# Fitting a minibinder to a Sphingomonadaceae heme-binding protein

The surface covered by this binder had two parts: a largely hydrophobic helical patch, and a neighboring stretch of strand and loop with backbone groups available for hydrogen bonding. It belonged to a heme-binding protein from Sphingomonadaceae, and the binder was a helical miniprotein of 69 residues. Every structure and binding effect here was computed, not measured.

Target sequence: MEQGQKDEAGRGEGSLAPEALSGELLEHVLAAARAECERLGVRASIAVVDTAGALAAFLRLPGAFLISTELAIDKAWTAAGFSLSTRGLGDMLAGAEDSVRDGLLRRPRLTVVPGGIPILQGAHCLGAIGVSGGSAQEDEQIAAAGLQQAGTG

Starting binder: NELEELEDEVYKALLEFIKISKSFAELVEKLRKFLEKKGKDFDEVIEEFKEYQNSAVPQLIQTFMLIFG

In silico complex, binder last:
Amino acid sequence: MEQGQKDEAGRGEGSLAPEALSGELLEHVLAAARAECERLGVRASIAVVDTAGALAAFLRLPGAFLISTELAIDKAWTAAGFSLSTRGLGDMLAGAEDSVRDGLLRRPRLTVVPGGIPILQGAHCLGAIGVSGGSAQEDEQIAAAGLQQAGTG
Amino acid sequence: NELEELEDEVYKALLEFIKISKSFAELVEKLRKFLEKKGKDFDEVIEEFKEYQNSAVPQLIQTFMLIFG
């Protein structure tokens, strides 16, 4: 008992969740997303970015569209930046004044195409996954599957 | 810990309130009532969450304000 008093909070086996995007978490997210691609018969690009929007992991399945690479990365970047899925951001912008919506959609990289989902531990953002290559619904389904293995939403 | 549990609850409520609020004032009112039912003051709680690194709660509130404020 006294031996553990000097340990940093959250380091021991009592830690509830990863404190950052570890390599192990990244590997699990990619593997789970890839498995869902195979189940659906979808050839996609899968990107993970950290909280700064920097690319942390990437997998392009053979045959994924040329555009899917950049779009998967941009979906992840957008979701991390707003702590909101790209669909959720799109839904919000649909109700916004034209000047607000149009101004934000003209920003480089920002995309509301579904398939970007923040990686959250509770309410704390660790980064985001982005998927592109199938339909909007398939991309989201693949992204969500990637996060189920991580214990995050 | 208790603050993290409250933050998780607020985050989940916030996601629902974002779907149904038509203005920033409506969002804030819903969050205020939600927190009052828990015996918590909105201003104090949100200020506490702002001190957390990478908390999605203040970020989503700020996003909603940017878009609808």

The binder's helix 4 lay across the target's Phe82, Leu84 and Met92. Its helix 1, together with the loop preceding helix 4, met the target's Ala123, His124 and Cys125. Each new design added replacements to the working design, meaning the best binder so far, and was compared with it.

## Helix 4 and its neighbors

The first design changed glutamine 59 to glutamate and phenylalanine 64 to arginine, and it scored far below the starting binder. Gln59 had hydrogen-bonded to the target's Ser83 and the backbone of Gly81, while Phe64 had rested on the target's Met92. No reliable bound arrangement emerged. Glutamate cannot normally donate a hydrogen bond, and arginine brings charge to a greasy patch, so either could have been responsible.

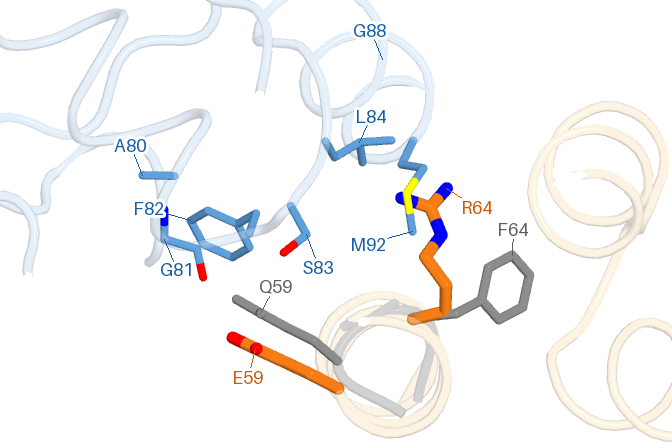
Glutamine 59 to glutamate and phenylalanine 64 to arginine, laid onto the earlier pose near the target's Gly81, Ser83 and Met92, with old side chains gray, new ones orange and target residues blue. Dashes in these pictures mark polar contacts in a single prediction; the text counts only contacts that most of the models share.

Next came asparagine 54 to methionine, alanine 56 to serine, leucine 60 to isoleucine and phenylalanine 64 to tryptophan. Predicted affinity was lower. Asn54 and Ala56 had paired backbone to backbone with the target's Cys125 and Ala123, while Leu60 and Phe64 had covered its Leu84 and Met92. The variant's position on the target was uncertain, leaving no single replacement to blame.

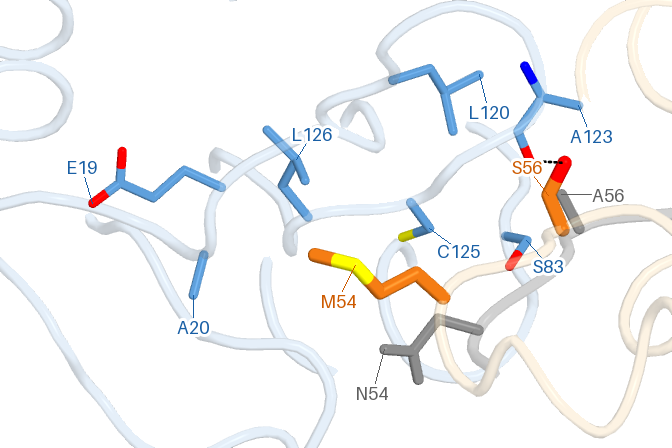
Asparagine 54 to methionine and alanine 56 to serine, near the target's Ser83, Ala123 and Cys125.

With tyrosine 11 to histidine and phenylalanine 64 to histidine, computed binding went up, and this became the working design. His11 kept the tyrosine's contact with the target's Ala123 but let go of Leu120. His64 still lay on the target's Met92, now joined by the binder's Thr63, while the binder's Phe68 lost the target's Ala96. Smaller, more polar rings may have suited the margins of the interface, though the contacts did not clearly explain the gain.

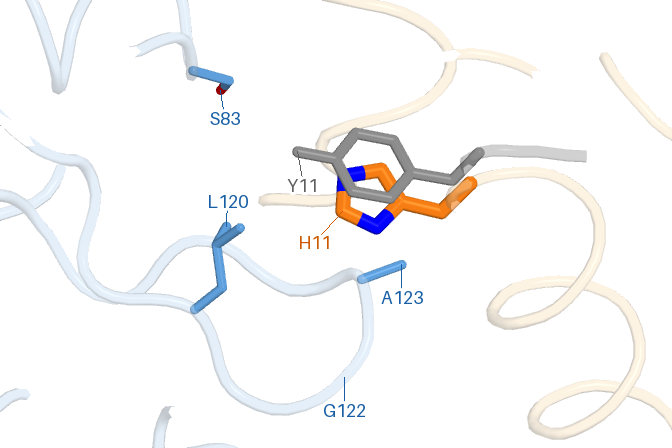
Tyrosine 11 to histidine, beside the target's Leu120, Gly122 and Ala123.

A design combining asparagine 1 to leucine, glutamate 4 to glutamine, alanine 56 to isoleucine and glutamine 59 to leucine ranked far worse. It could not be placed on the target with confidence. Positions 1 and 4 had made no lasting contact, so suspicion fell on the others: isoleucine added bulk beside a backbone pairing, and leucine could not reproduce Gln59's hydrogen bond to the target's Ser83.

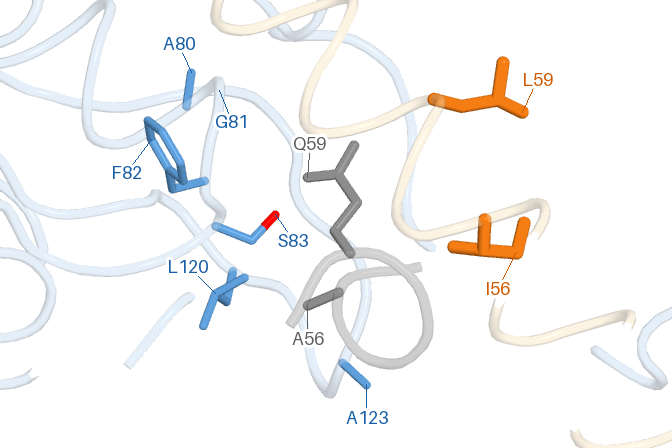
Glutamine 59 to leucine and alanine 56 to isoleucine, laid onto the earlier pose near the target's Gly81, Ser83 and Ala123.

## Helix 1 and the target's His124

Glutamate 4 to aspartate, paired with isoleucine 18 to glycine, was strongly disfavored by the calculation. Asp4 only grazed the target's Ser15 and His124, where glutamate had made no stable contact. Gly18 gave up the isoleucine's hold on the target's Met92, and the binder's Asn54 slipped off the target's Thr51. Glycine is also a poor helix former, so helix 1 may have become less stable.

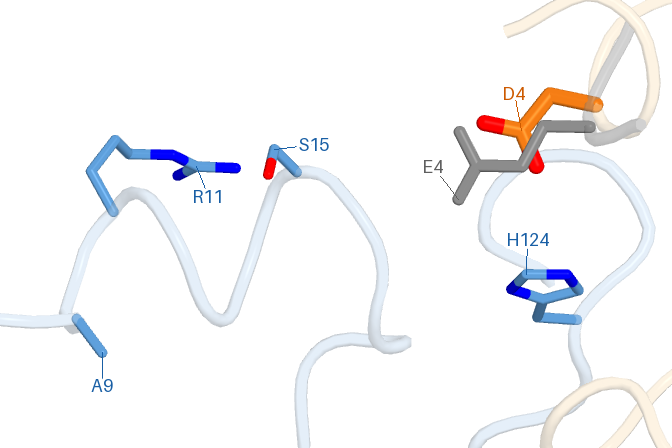
Glutamate 4 to aspartate, near the target's Arg11, Ser15 and His124.

Predicted affinity was also lower for glutamate 7 to lysine with leucine 15 to glutamine. Glu7 had hydrogen-bonded to the target's His124 and leaned on Ala123, whereas lysine merely brushed them. Gln15 traded a faint contact with the target's Leu84 for one with Leu120, and the binder's Ile18 left Met92. The binder's His11 gained the target's Leu120 and a hydrogen bond to its Gly122 backbone, apparently too little to compensate.

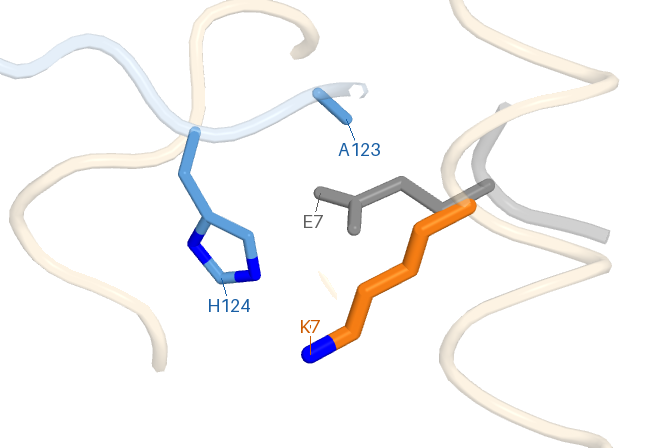
Glutamate 7 to lysine, facing the target's Ala123 and His124.

Changing aspartate 8 to asparagine and tyrosine 52 to arginine gave a design that scored above the working design and took its place. Asn8 preserved the hydrogen bond to the target's Ala123 backbone without the negative charge. Arg52 lay against the target's His124, as tyrosine had, and added a hydrogen bond to it. The binder's Phe68 regained the target's Ala96, while Ile18 lost Met92. Both replacements made the binder less acidic, and either could have helped.

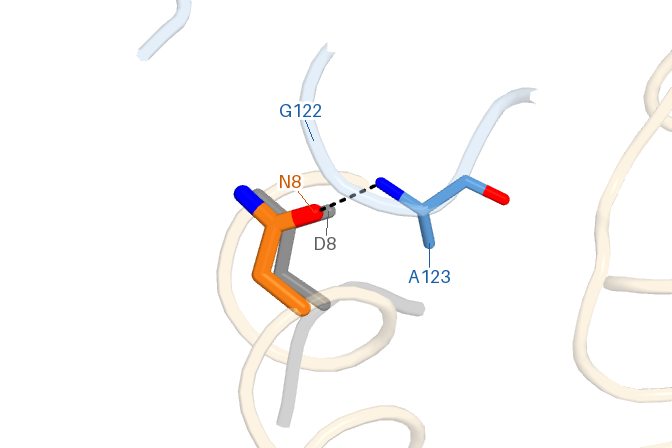
Aspartate 8 to asparagine, next to the target's Gly122 and Ala123.

## The loop and the start of helix 4

Valine 45 to threonine and glutamine 59 to asparagine left computed binding about level, so neither was kept. Position 45, in helix 3, stayed clear of the target. Asn59 retained the hydrogen bond to the target's Gly81 backbone and exchanged packing on Phe82 and Ser83 for a hydrogen bond to Ser83, against which the binder's Leu60 now settled. A shorter amide seemed able to do the same job.

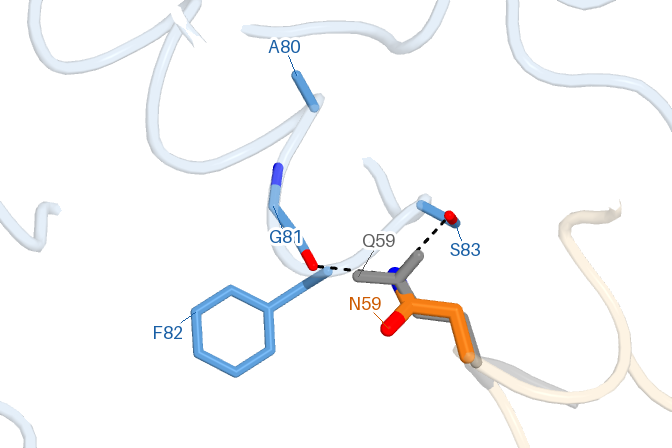
Glutamine 59 to asparagine, alongside the target's Gly81, Phe82 and Ser83.

The design with isoleucine 18 to leucine and glutamine 53 to proline ranked about the same and was set aside too. Ile18 had by now been resting on the target's Leu84, while leucine only skimmed Leu84 and Met92. Pro53 kept the backbone hydrogen bond to the target's His124, which made chemical sense: proline lacks an amide hydrogen but still offers a carbonyl.

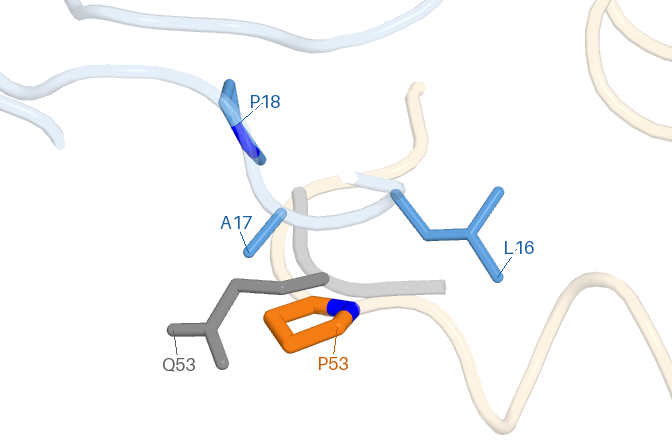
Glutamine 53 to proline, near the target's Leu16, Ala17 and Pro18.

Computed binding went down sharply with asparagine 54 to valine and threonine 63 to serine. Val54 still paired with the target's Cys125 backbone but shifted from Thr51 to His124, where the binder's Arg52 lost its packing and Gln53 its backbone bond. Ser63, a methyl group smaller than threonine, kept only a light touch on the target's Phe82. Branched valine may have disturbed the loop while serine loosened helix 4, outweighing new contacts by the binder's Ile18 and Leu60.

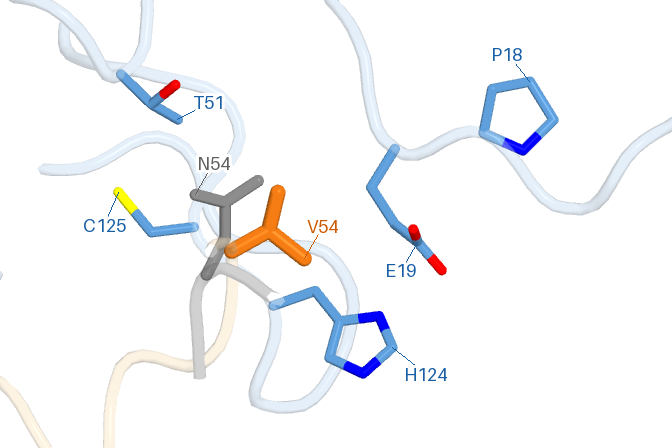
Asparagine 54 to valine, among the target's Thr51, His124 and Cys125.

Isoleucine 18 to threonine, asparagine 54 to glutamine, alanine 56 to glycine and leucine 60 to methionine together scored far below the working design. No dependable complex was predicted. The replacements altered both residues that had packed on the target's Leu84 and both that had paired with its backbone at Ala123 and Cys125, so the cause could not be narrowed down.

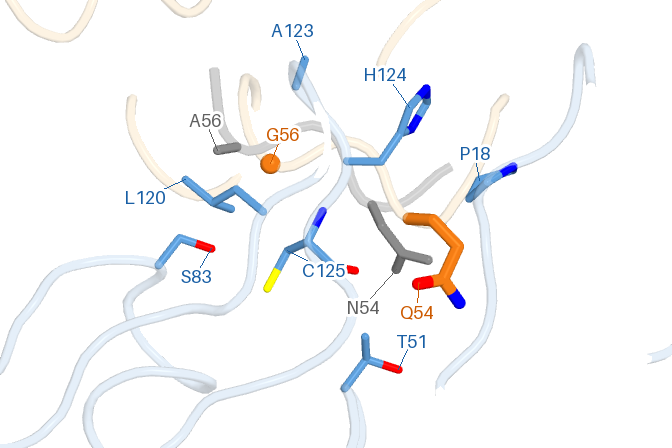
Asparagine 54 to glutamine and alanine 56 to glycine, near the target's Thr51, Ala123 and Cys125.

For glutamine 53 to proline with asparagine 54 to glycine, predicted affinity was essentially unchanged, and the working design stayed. Gly54 lost the packing on the target's Thr51, but the loop's backbone bonds to His124 and Cys125 survived. This suggested that the loop's shape mattered more than the asparagine side chain. Glycine and asparagine both tolerate backbone angles that are awkward for most residues.

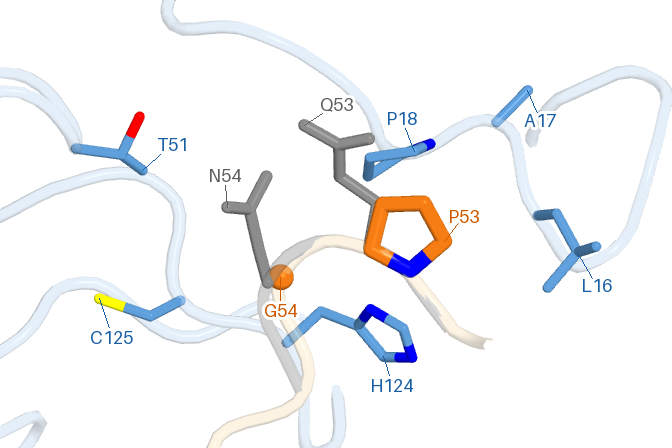
Asparagine 54 to glycine and glutamine 53 to proline, by the target's Pro18, Thr51, His124 and Cys125.

## Helix 1, from the target's Ala123 to Leu84

The calculation disfavored glutamate 7 to asparagine combined with asparagine 8 to serine. Both side chains became shorter, and both lost their hydrogen bonds, to the target's His124 and Ala123 backbone respectively. The binder's Glu4 picked up a bond to His124, but its Arg52 and Asn54 lost packing. Polarity alone seemed insufficient here without the length to reach a partner.

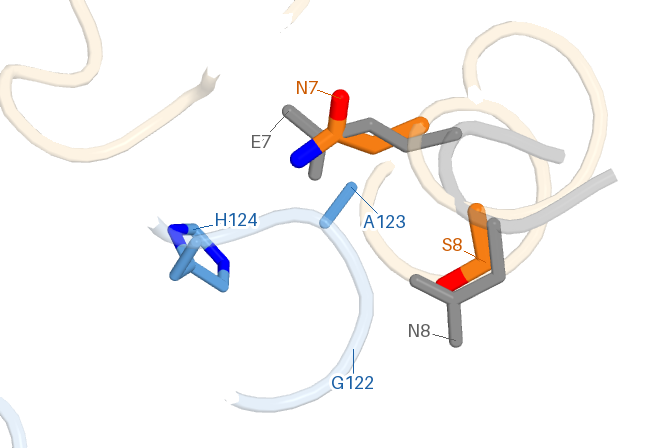
Glutamate 7 to asparagine and asparagine 8 to serine, opposite the target's Gly122, Ala123 and His124.

Another design brought together leucine 15 to methionine, isoleucine 18 to leucine, glutamine 53 to proline and glutamine 59 to asparagine. It ranked better and became the working design. Flexible Met15 packed against the target's Leu84, which Leu15 had scarcely reached, while Leu18 drew away from the target. Pro53 held its backbone bond, Asn59 bonded to the target's Gly81 and Ser83, and the binder's Leu60 gained Ser83. The other replacements had all appeared in neutral designs, making methionine a plausible contributor, although it was never tested alone.

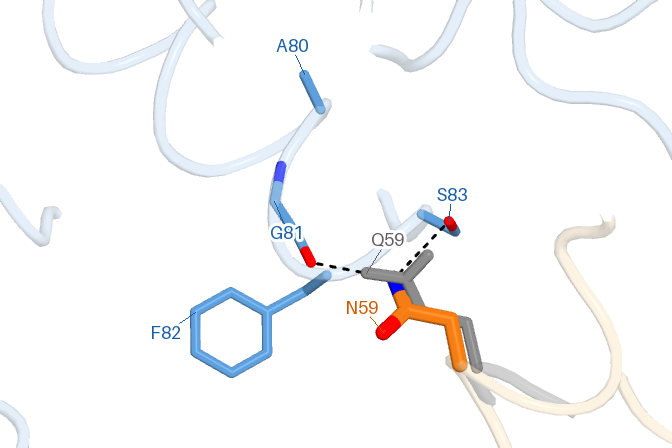
Glutamine 59 to asparagine, with the target's Ala80, Gly81, Phe82 and Ser83.

Computed binding went down after asparagine 8 to glycine and methionine 15 to arginine. Gly8 had no side chain to bond to the target's Ala123 backbone or lean on Gly122. Arg15 found a hydrogen bond to the target's Ser83 backbone but abandoned Leu84. The new polar contact apparently did not repay those losses.

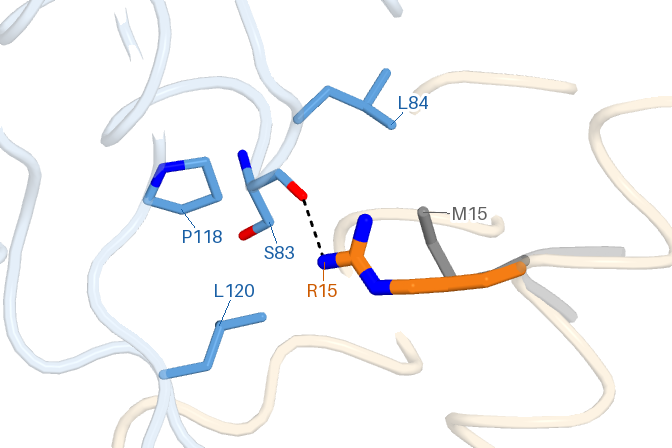
Methionine 15 to arginine, near the target's Ser83, Leu84 and Leu120.

## Helix 4, from the target's Ala123 to Leu93

Predicted affinity was much lower with glutamate 7 to leucine, asparagine 54 to alanine, alanine 56 to leucine and isoleucine 67 to leucine. The binding geometry was unresolved. Leucine could not supply Glu7's hydrogen bond to the target's His124, and the other replacements affected both backbone pairings and Ile67's seat on the target's Met92 and Leu93. Any of them might have contributed.

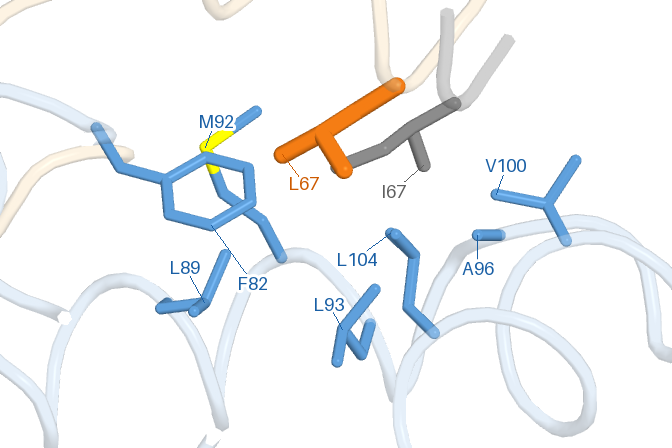
Isoleucine 67 to leucine, amid the target's Phe82, Met92, Leu93 and Leu104.

Alanine 56 to lysine with isoleucine 67 to valine ranked far worse. Lys56 kept the backbone pairing and added packing on the target's Ser83, Leu120 and Ala123. Val67 retained the target's Met92 and Leu93 and reached Ala96. On Met92, the binder's Thr63 gained contact and His64 lost it. The contacts did not account for so large a drop, though a partly buried lysine charge or a looser fit from valine could have been costly.

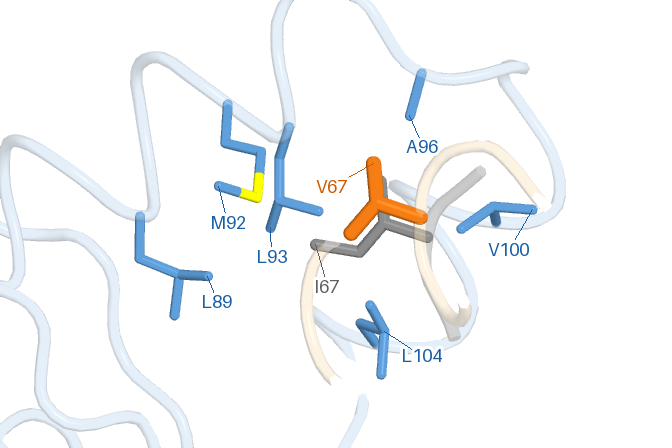
Isoleucine 67 to valine, against the target's Met92, Leu93 and Ala96.

## What this target wants from a binder

The best design overall carried Asn8, His11, Met15, Leu18, Arg52, Pro53, Asn59 and His64. It scored far above the starting binder, and its interface was predicted with confidence.

Final binder: NELEELENEVHKALMEFLKISKSFAELVEKLRKFLEKKGKDFDEVIEEFKERPNSAVPNLIQTHMLIFG

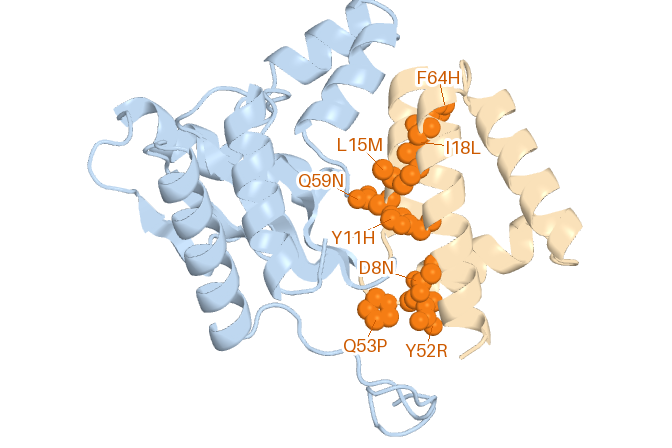
The whole final complex, with the target pale blue, the binder pale orange and side chains that differ from the start shown as orange spheres.

Along the target's Ala123 to Cys125, the predictions favored backbone hydrogen bonds from binder positions 53, 54 and 56. Glutamine or proline served at 53 and asparagine or glycine at 54, while every design that replaced Ala56 lost ground. Around them, the preferred binder residues were Glu7 bonding to the target's His124, Arg52 lying against it, and Asn8 and His11 meeting Ala123. Binder position 59 suited an amide able to bond to the target's Gly81 and Ser83.

On the hydrophobic patch, the calculations favored the binder's Met15 and Leu60 on the target's Leu84, Thr63 on Phe82, and Leu66 on Leu104. Binder residues His64, Ile67 and Phe68 gathered around the target's Met92.

Since replacements always came in groups, the warnings are inferences. The predictions argued against glycine at binder positions 8 and 18, losing the acid at 7 or the amide at 59, shrinking Thr63, and putting arginine at 15 or 64, where the target offers hydrophobic side chains.